Designing a minibinder against an FMN-binding protein

Our target is an FMN-binding protein from Bacillota, with this sequence: MGLMVYTERNLEKLANAAIRDIDITALADGIYTGGYSMFPVSAEVRVTVKGQRITGIELLEHNNGRGAPAEVIPSCVVEAQSLDVDAVSGATYSSKVILKAIENALEGAER

We start from this minibinder: SFFDFEEEVEEFLEGLTKEELEEVKDEFLEFLEEKKKEFDPDMVEEYRNKMEDFFEKRLEKLEQ

Every structure and outcome here is a computed prediction, plausible but unconfirmed by experiment.

We begin with histidine in place of Asn49, a residue on the binder's third helix with no steady target contact. The predicted outcome is a large loss of affinity, so the starting design remains the running best. The variant cannot be reliably placed on the target, and the contacts do not explain why.

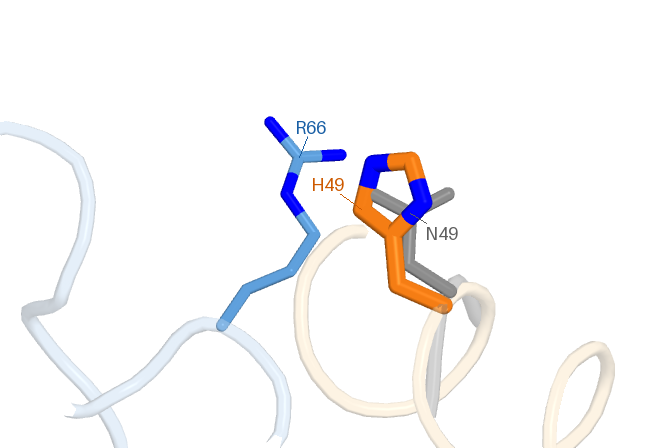
Histidine in place of Asn49, overlaid on the earlier pose near target Arg66, with the old side chain gray, the new one orange and the target blue. Each close-up shows one of several predicted models, with close polar atoms joined by dashes; the discussion ignores those that don't recur across predictions.

Next come phenylalanine in place of Tyr47 and alanine in place of Phe54, both on the third helix. Tyr47 lies against target Thr7, Leu11, Phe39, Pro40 and Tyr93 and hydrogen-bonds to the backbone of target Phe39, a residue Phe54 also touches. Carrying both mutations, the binder is expected to hold far more weakly than the running best. No dependable pose emerges. Losing the hydroxyl, the ring at 54, or both could be responsible.

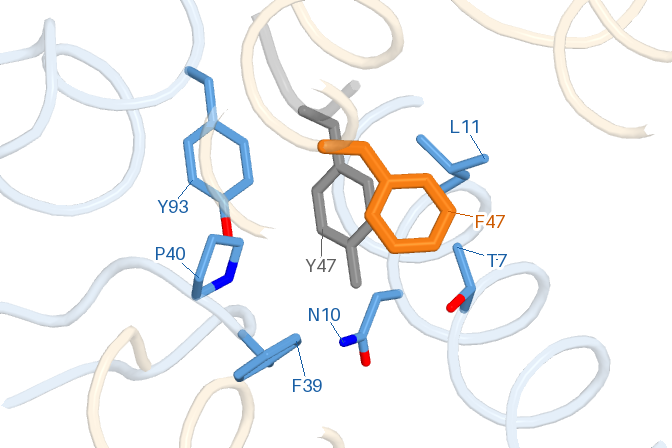
Phenylalanine in place of Tyr47, overlaid on the earlier pose among target Thr7, Leu11, Phe39 and Tyr93.

On the first helix, we try methionine in place of Phe12, which touches target Gly2, Leu3 and Tyr6. The thing to know is that this strengthens the modelled interaction, so we carry it forward. Methionine keeps the Gly2 and Leu3 contacts, while binder Met43 gains one with target Tyr93. A flexible hydrophobic chain may settle here more easily than a ring.

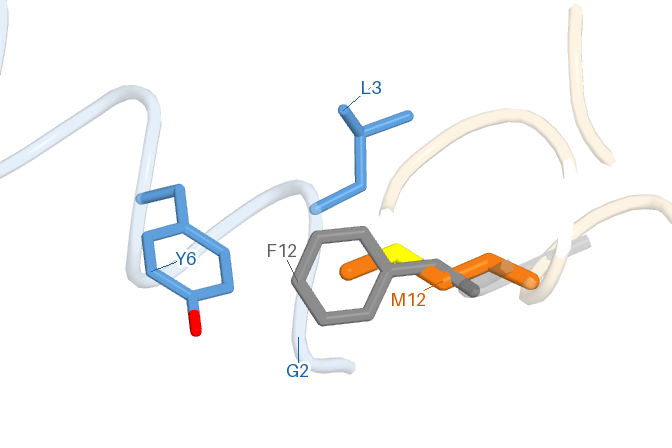
Methionine in place of Phe12, beside target Gly2, Leu3 and Tyr6.

Now consider tyrosine in place of Phe2, which starts the first helix and just grazes target Ser42. Against the running best, this variant roughly ties on predicted affinity, and Phe2 stays. The tyrosine rests on target Tyr36 and Ser37, but binder Lys50 loses target Tyr93, so gains and losses may cancel.

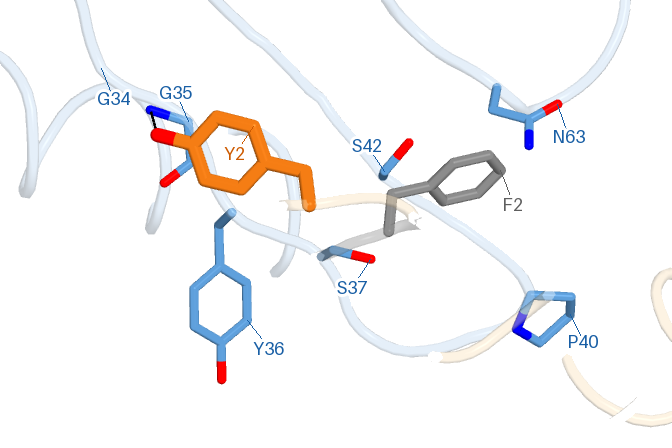
Tyrosine in place of Phe2, near target Tyr36, Ser37 and Ser42.

Back on the third helix, we put arginine in place of Glu46 and aspartate in place of Lys50. Glu46 hydrogen-bonds to the backbone of target Thr92, Tyr93 and Ser94, and to the Ser94 side chain. Lys50 touches target Val41 and Tyr93 and bonds to Asn64. The pair is predicted to leave a much poorer binder, and we drop it. There is no trustworthy pose to inspect. Arginine probably suits a carboxylate's site badly, though either charge reversal could matter.

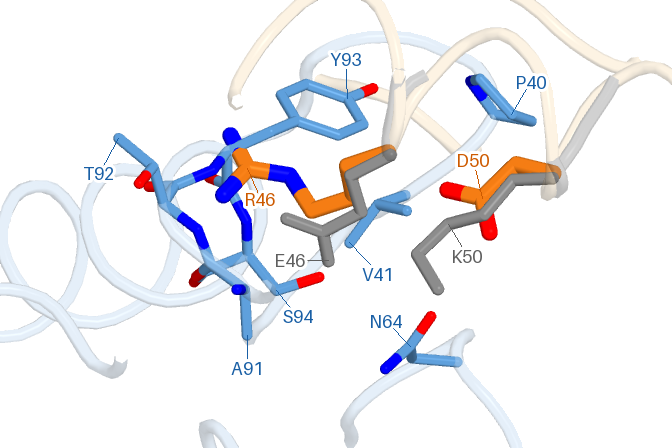
Arginine in place of Glu46 and aspartate in place of Lys50, overlaid on the earlier pose near target Asn64, Thr92, Tyr93 and Ser94.

The next design has threonine in place of Met12, which contacts target Gly2 and Leu3, and methionine in place of Glu27, which brushes target Met4 from the second helix. In silico, these mutations should sharply lower affinity, so neither is kept. The binder finds no convincing position. Threonine is short and a poor helix former, which may hurt, but we cannot separate the two effects.

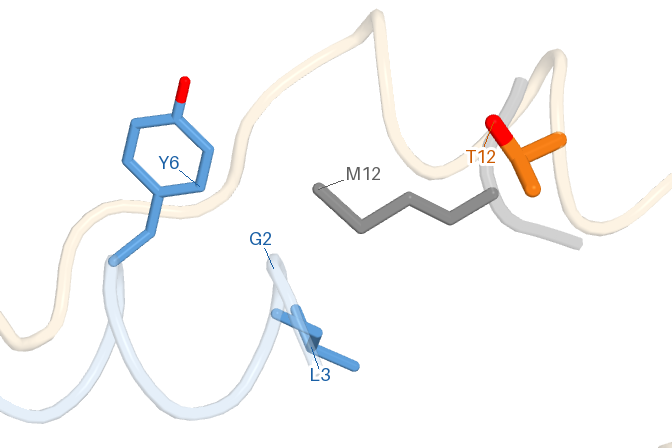
Threonine in place of Met12, overlaid on the earlier pose beside target Gly2, Leu3 and Tyr6.

What about glutamine in place of Phe5, a first-helix residue resting on target Phe39? The prediction is a gain of affinity, and Gln5 joins Met12 in the running best. Glutamine still touches target Phe39, adds a hydrogen bond to its backbone and reaches Ser37, which also bonds to the backbone of binder Phe2. The amide seems to satisfy polar groups that a ring cannot.

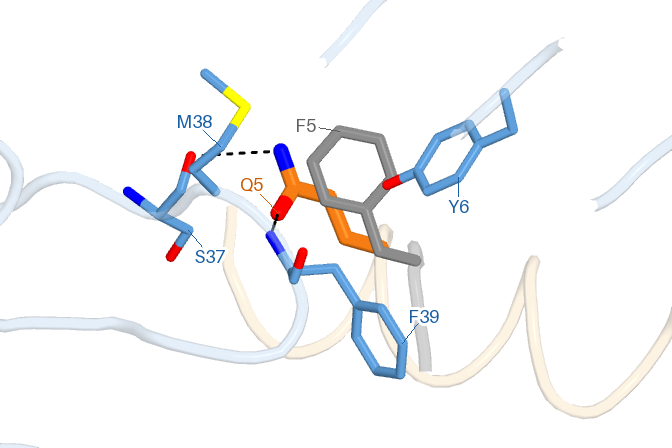
Glutamine in place of Phe5, beside target Ser37, Met38 and Phe39.

On the second helix, we try lysine in place of Phe31, which covers target Met4 and Thr7. With this mutation, the computed interaction is far weaker than that of the running best, and Phe31 stays. Lysine keeps only the Met4 contact. A charged, flexible chain is probably a poor cover for this patch of target helix.

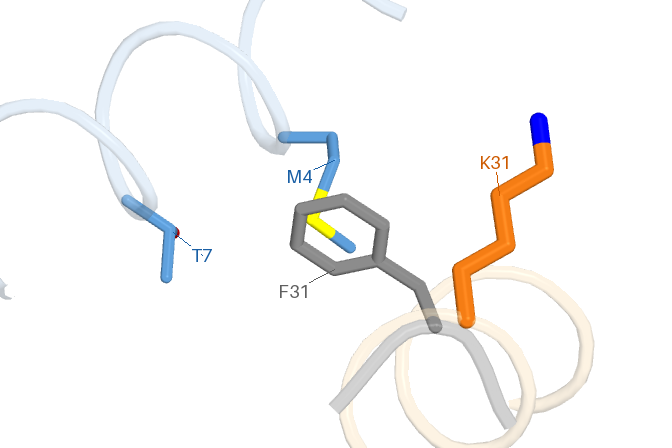
Lysine in place of Phe31, beside target Met4 and Thr7.

Now we pair asparagine in place of Asp42 with serine in place of Lys50, both on the third helix. Asp42 grazes target Thr92, while Lys50 lies against target Val41 and Asn64. What matters is that the pair strengthens the predicted interaction, and both go forward. Asn42 still only grazes Thr92, but Ser50 meets target Gly65 and hydrogen-bonds to the backbone of Arg66. Binder Phe2 also gains target Phe39 and Pro40. A small polar residue may fit the loop around Gly65 better, although neither mutation is tested alone.

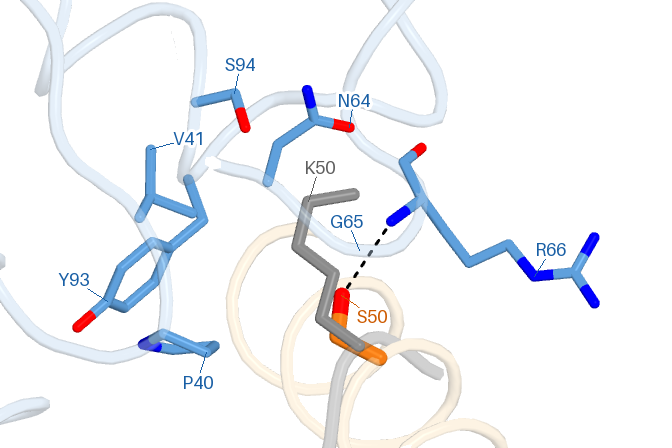
Serine in place of Lys50, near target Val41, Asn64, Gly65 and Arg66.

Next are leucine in place of Phe28 and lysine in place of the binder's own Phe39. The former ring meets target Leu3, Met4 and Thr7 from the second helix, and the latter meets target Glu8, Leu11 and Glu12 from a loop. This variant loses heavily to the running best on predicted affinity. Leucine keeps the same partners, whereas lysine hardly reaches Leu11. Lost loop packing is a plausible cause, but the smaller leucine may contribute.

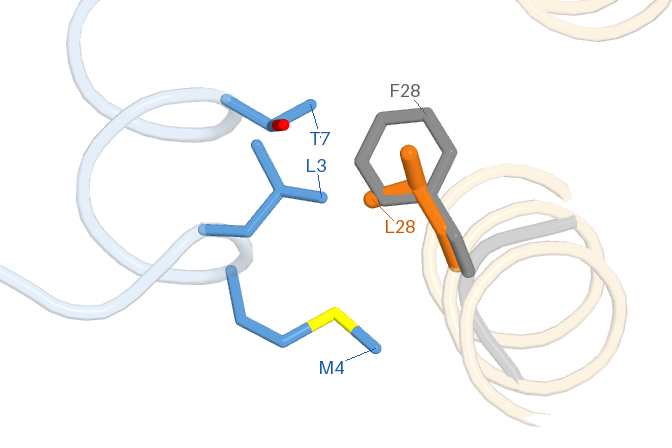
Leucine in place of Phe28 beside target Leu3, Met4 and Thr7, with the old binder overlaid on the new pose.

We turn to serine in place of Asn42, which brushes target Thr92, and asparagine in place of Tyr47. The tyrosine now hydrogen-bonds to target Thr7 and Asn10 and touches Leu11, Pro40 and Tyr93. These mutations are predicted to make a much poorer binder, so we set them aside. Ser42 stays marginal, and Asn47 retains only Leu11. Asparagine is probably too short to span this site, though serine may share the blame.

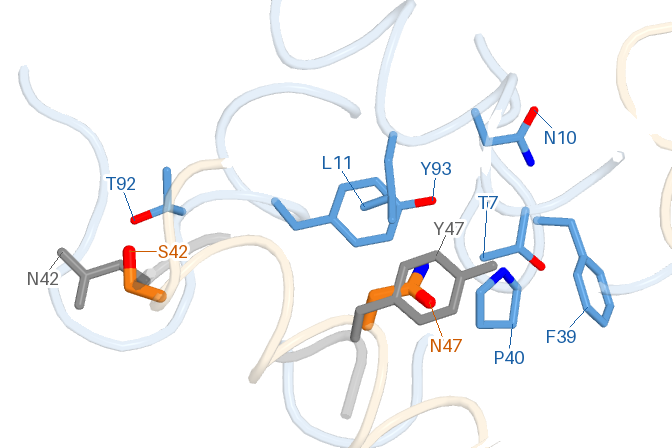
Asparagine in place of Tyr47 and serine in place of Asn42, with target Thr7, Asn10, Leu11 and Thr92.

Take tryptophan in place of the binder's Glu8, which skims target Tyr6 from the first helix. By computation, this should lower affinity greatly, and the glutamate stays. Tryptophan does settle against Tyr6, but binder Glu46, Ser50 and Phe55 lose packing with target Ser94, Gly65 and Leu3, respectively. Its bulk may shift the binder away from better contacts.

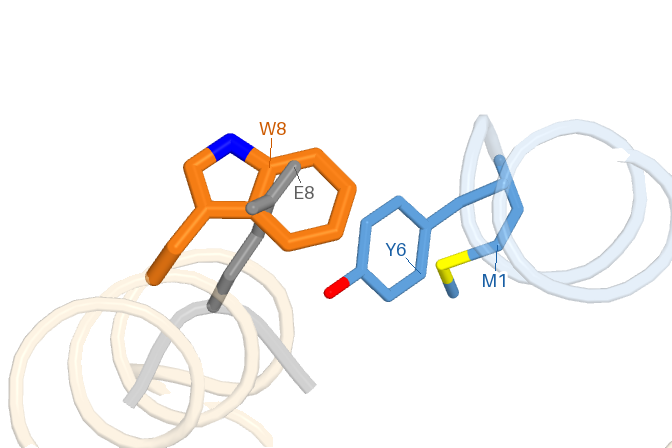
Tryptophan in place of binder Glu8, near target Met1 and Tyr6.

We then try tryptophan in place of Phe31, the ring over target Met4 and Thr7. The predicted result is a loss of affinity, leaving the running best unchanged. Tryptophan keeps both partners and adds target Glu8, but binder Gln5 and Tyr47 lose their hydrogen bonds to target Ser37 and Asn10. Together with the lysine result, this suggests a preference for a nonpolar ring of moderate size.

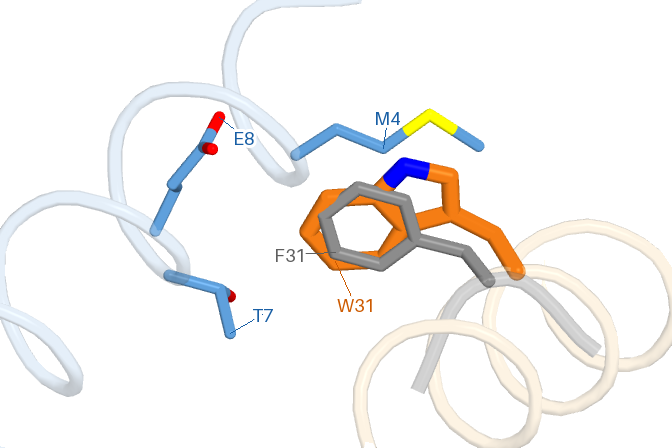
Tryptophan in place of Phe31, beside target Met4, Thr7 and Glu8.

Here is lysine in place of Leu13, a first-helix residue in only faint contact with target Leu3. Carrying it, the binder forms a far weaker modelled interaction than the running best, so we keep leucine. No reliable pose is found. The contacts explain little, though leucine may support the binder's own fold.

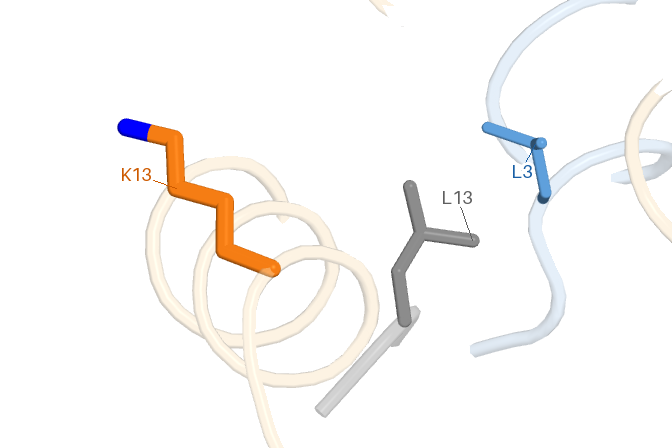
Lysine in place of Leu13, overlaid on the earlier pose near target Leu3.

Next is histidine in place of Glu46, the hydrogen-bond partner of target Thr92, Tyr93 and Ser94. The thing to know here is that the predicted interaction weakens greatly, and we discard the mutation. Histidine bonds to the backbone of target Arg66, Tyr93 and Ser94, but misses Thr92 and the bond to the Ser94 side chain. Backbone NH groups at the start of a helix often cradle an anion, which may be why glutamate does better.

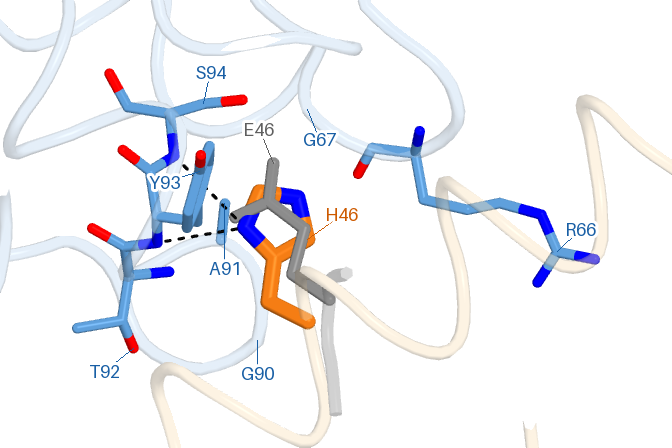
Histidine in place of Glu46, among target Arg66, Thr92, Tyr93 and Ser94.

Starting from those same contacts, we try tyrosine in place of Glu46. Against the running best, the variant loses by a wide margin on computed affinity. Tyrosine touches target Leu14, Val41, Tyr93 and Ser94 and bonds to Asn64, but makes none of glutamate's hydrogen bonds. Extra packing apparently cannot replace that network.

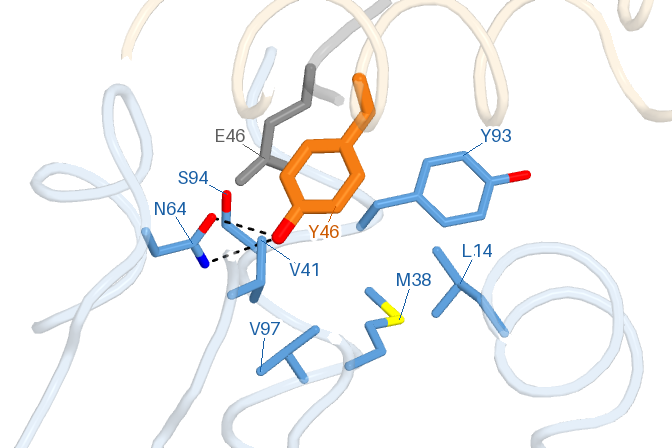
Tyrosine in place of Glu46, among target Leu14, Val41, Asn64 and Tyr93.

Now comes valine in place of binder Glu8, with its light touch on target Tyr6. This is predicted to leave a poorer binder, and it is not kept. Valine leans on Tyr6, while binder Gln5 loses its bond to target Ser37. As with tryptophan, hydrophobic contact here seems to cost more elsewhere than it brings.

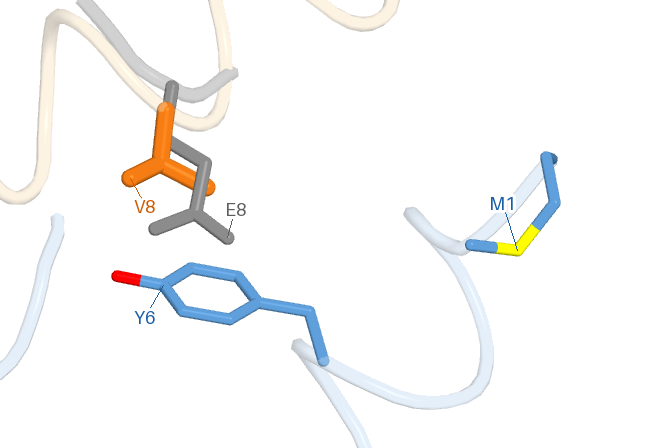
Valine in place of binder Glu8, near target Met1 and Tyr6.

Another design combines alanine in place of Glu46, bonded to target Thr92 through Ser94, with histidine in place of Phe55, which meets target Leu3 from the third helix. In silico, affinity should fall steeply, so both are dropped. The complex has no well-defined arrangement. Losing the carboxylate fits the other results at 46, but the histidine's share is unknown.

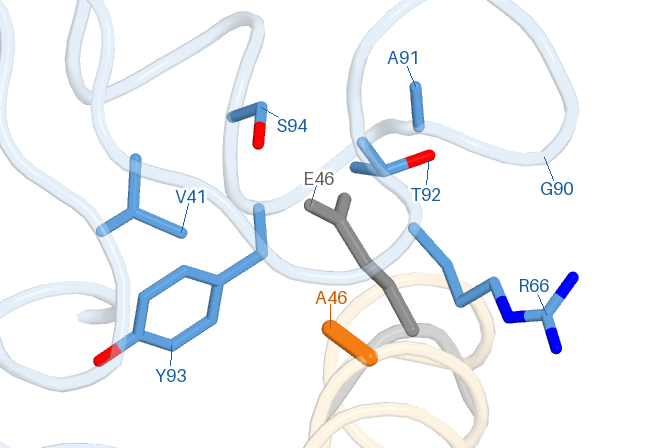
Alanine in place of Glu46, overlaid on the earlier pose near target Thr92, Tyr93 and Ser94.

We also put phenylalanine in place of Gln5 and aspartate in place of Asn42, restoring two starting residues. Gln5 hydrogen-bonds to target Ser37 and the Phe39 backbone, and Asn42 grazes target Thr92. The predicted outcome is a large loss of affinity, and the running best stands. Phe5 touches target Leu3, Tyr6 and Phe39 without those bonds, while Asp42 bonds to the backbone of target Gly90. This agrees with glutamine's earlier benefit, though aspartate may also play a part.

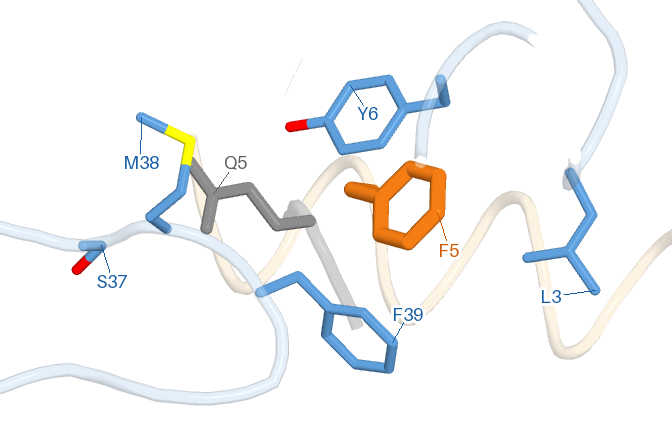
Phenylalanine in place of Gln5, near target Leu3, Tyr6, Ser37 and Phe39.

The best design overall carries Gln5, Met12, Asn42 and Ser50, and is predicted to bind far better than the start. Its sequence is: SFFDQEEEVEEMLEGLTKEELEEVKDEFLEFLEEKKKEFDPNMVEEYRNSMEDFFEKRLEKLEQ

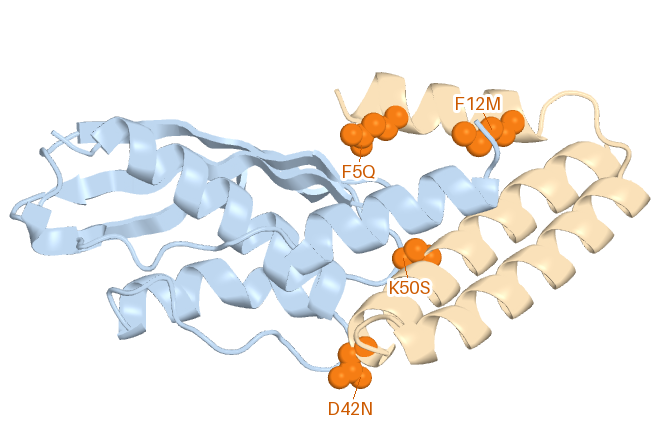
The final complex, with the target pale blue, the binder pale orange and the side chains that differ from the start as orange spheres.

So what does this target want? Most consistently, the predictions favor glutamate at binder position 46, hydrogen-bonded to target Thr92 through Ser94. They favor glutamine at 5 for target Ser37 and the Phe39 backbone, flexible methionine at 12 against target Gly2 and Leu3, and phenylalanine at 31 over target Met4 and Thr7. With less certainty, because these mutations come in pairs, they favor tyrosine at 47 for both packing and hydrogen bonding, phenylalanines at 28 and 39 along the target's first helix, and a small serine at 50 beside target Gly65 and Arg66, accompanied by asparagine at 42.

The predictions argue against replacing binder Glu46, putting charge or extra bulk at 31, and making position 8 hydrophobic. They also disfavor lysine at 13 and histidine at 49, a reminder that a residue with little target contact is not necessarily free to change.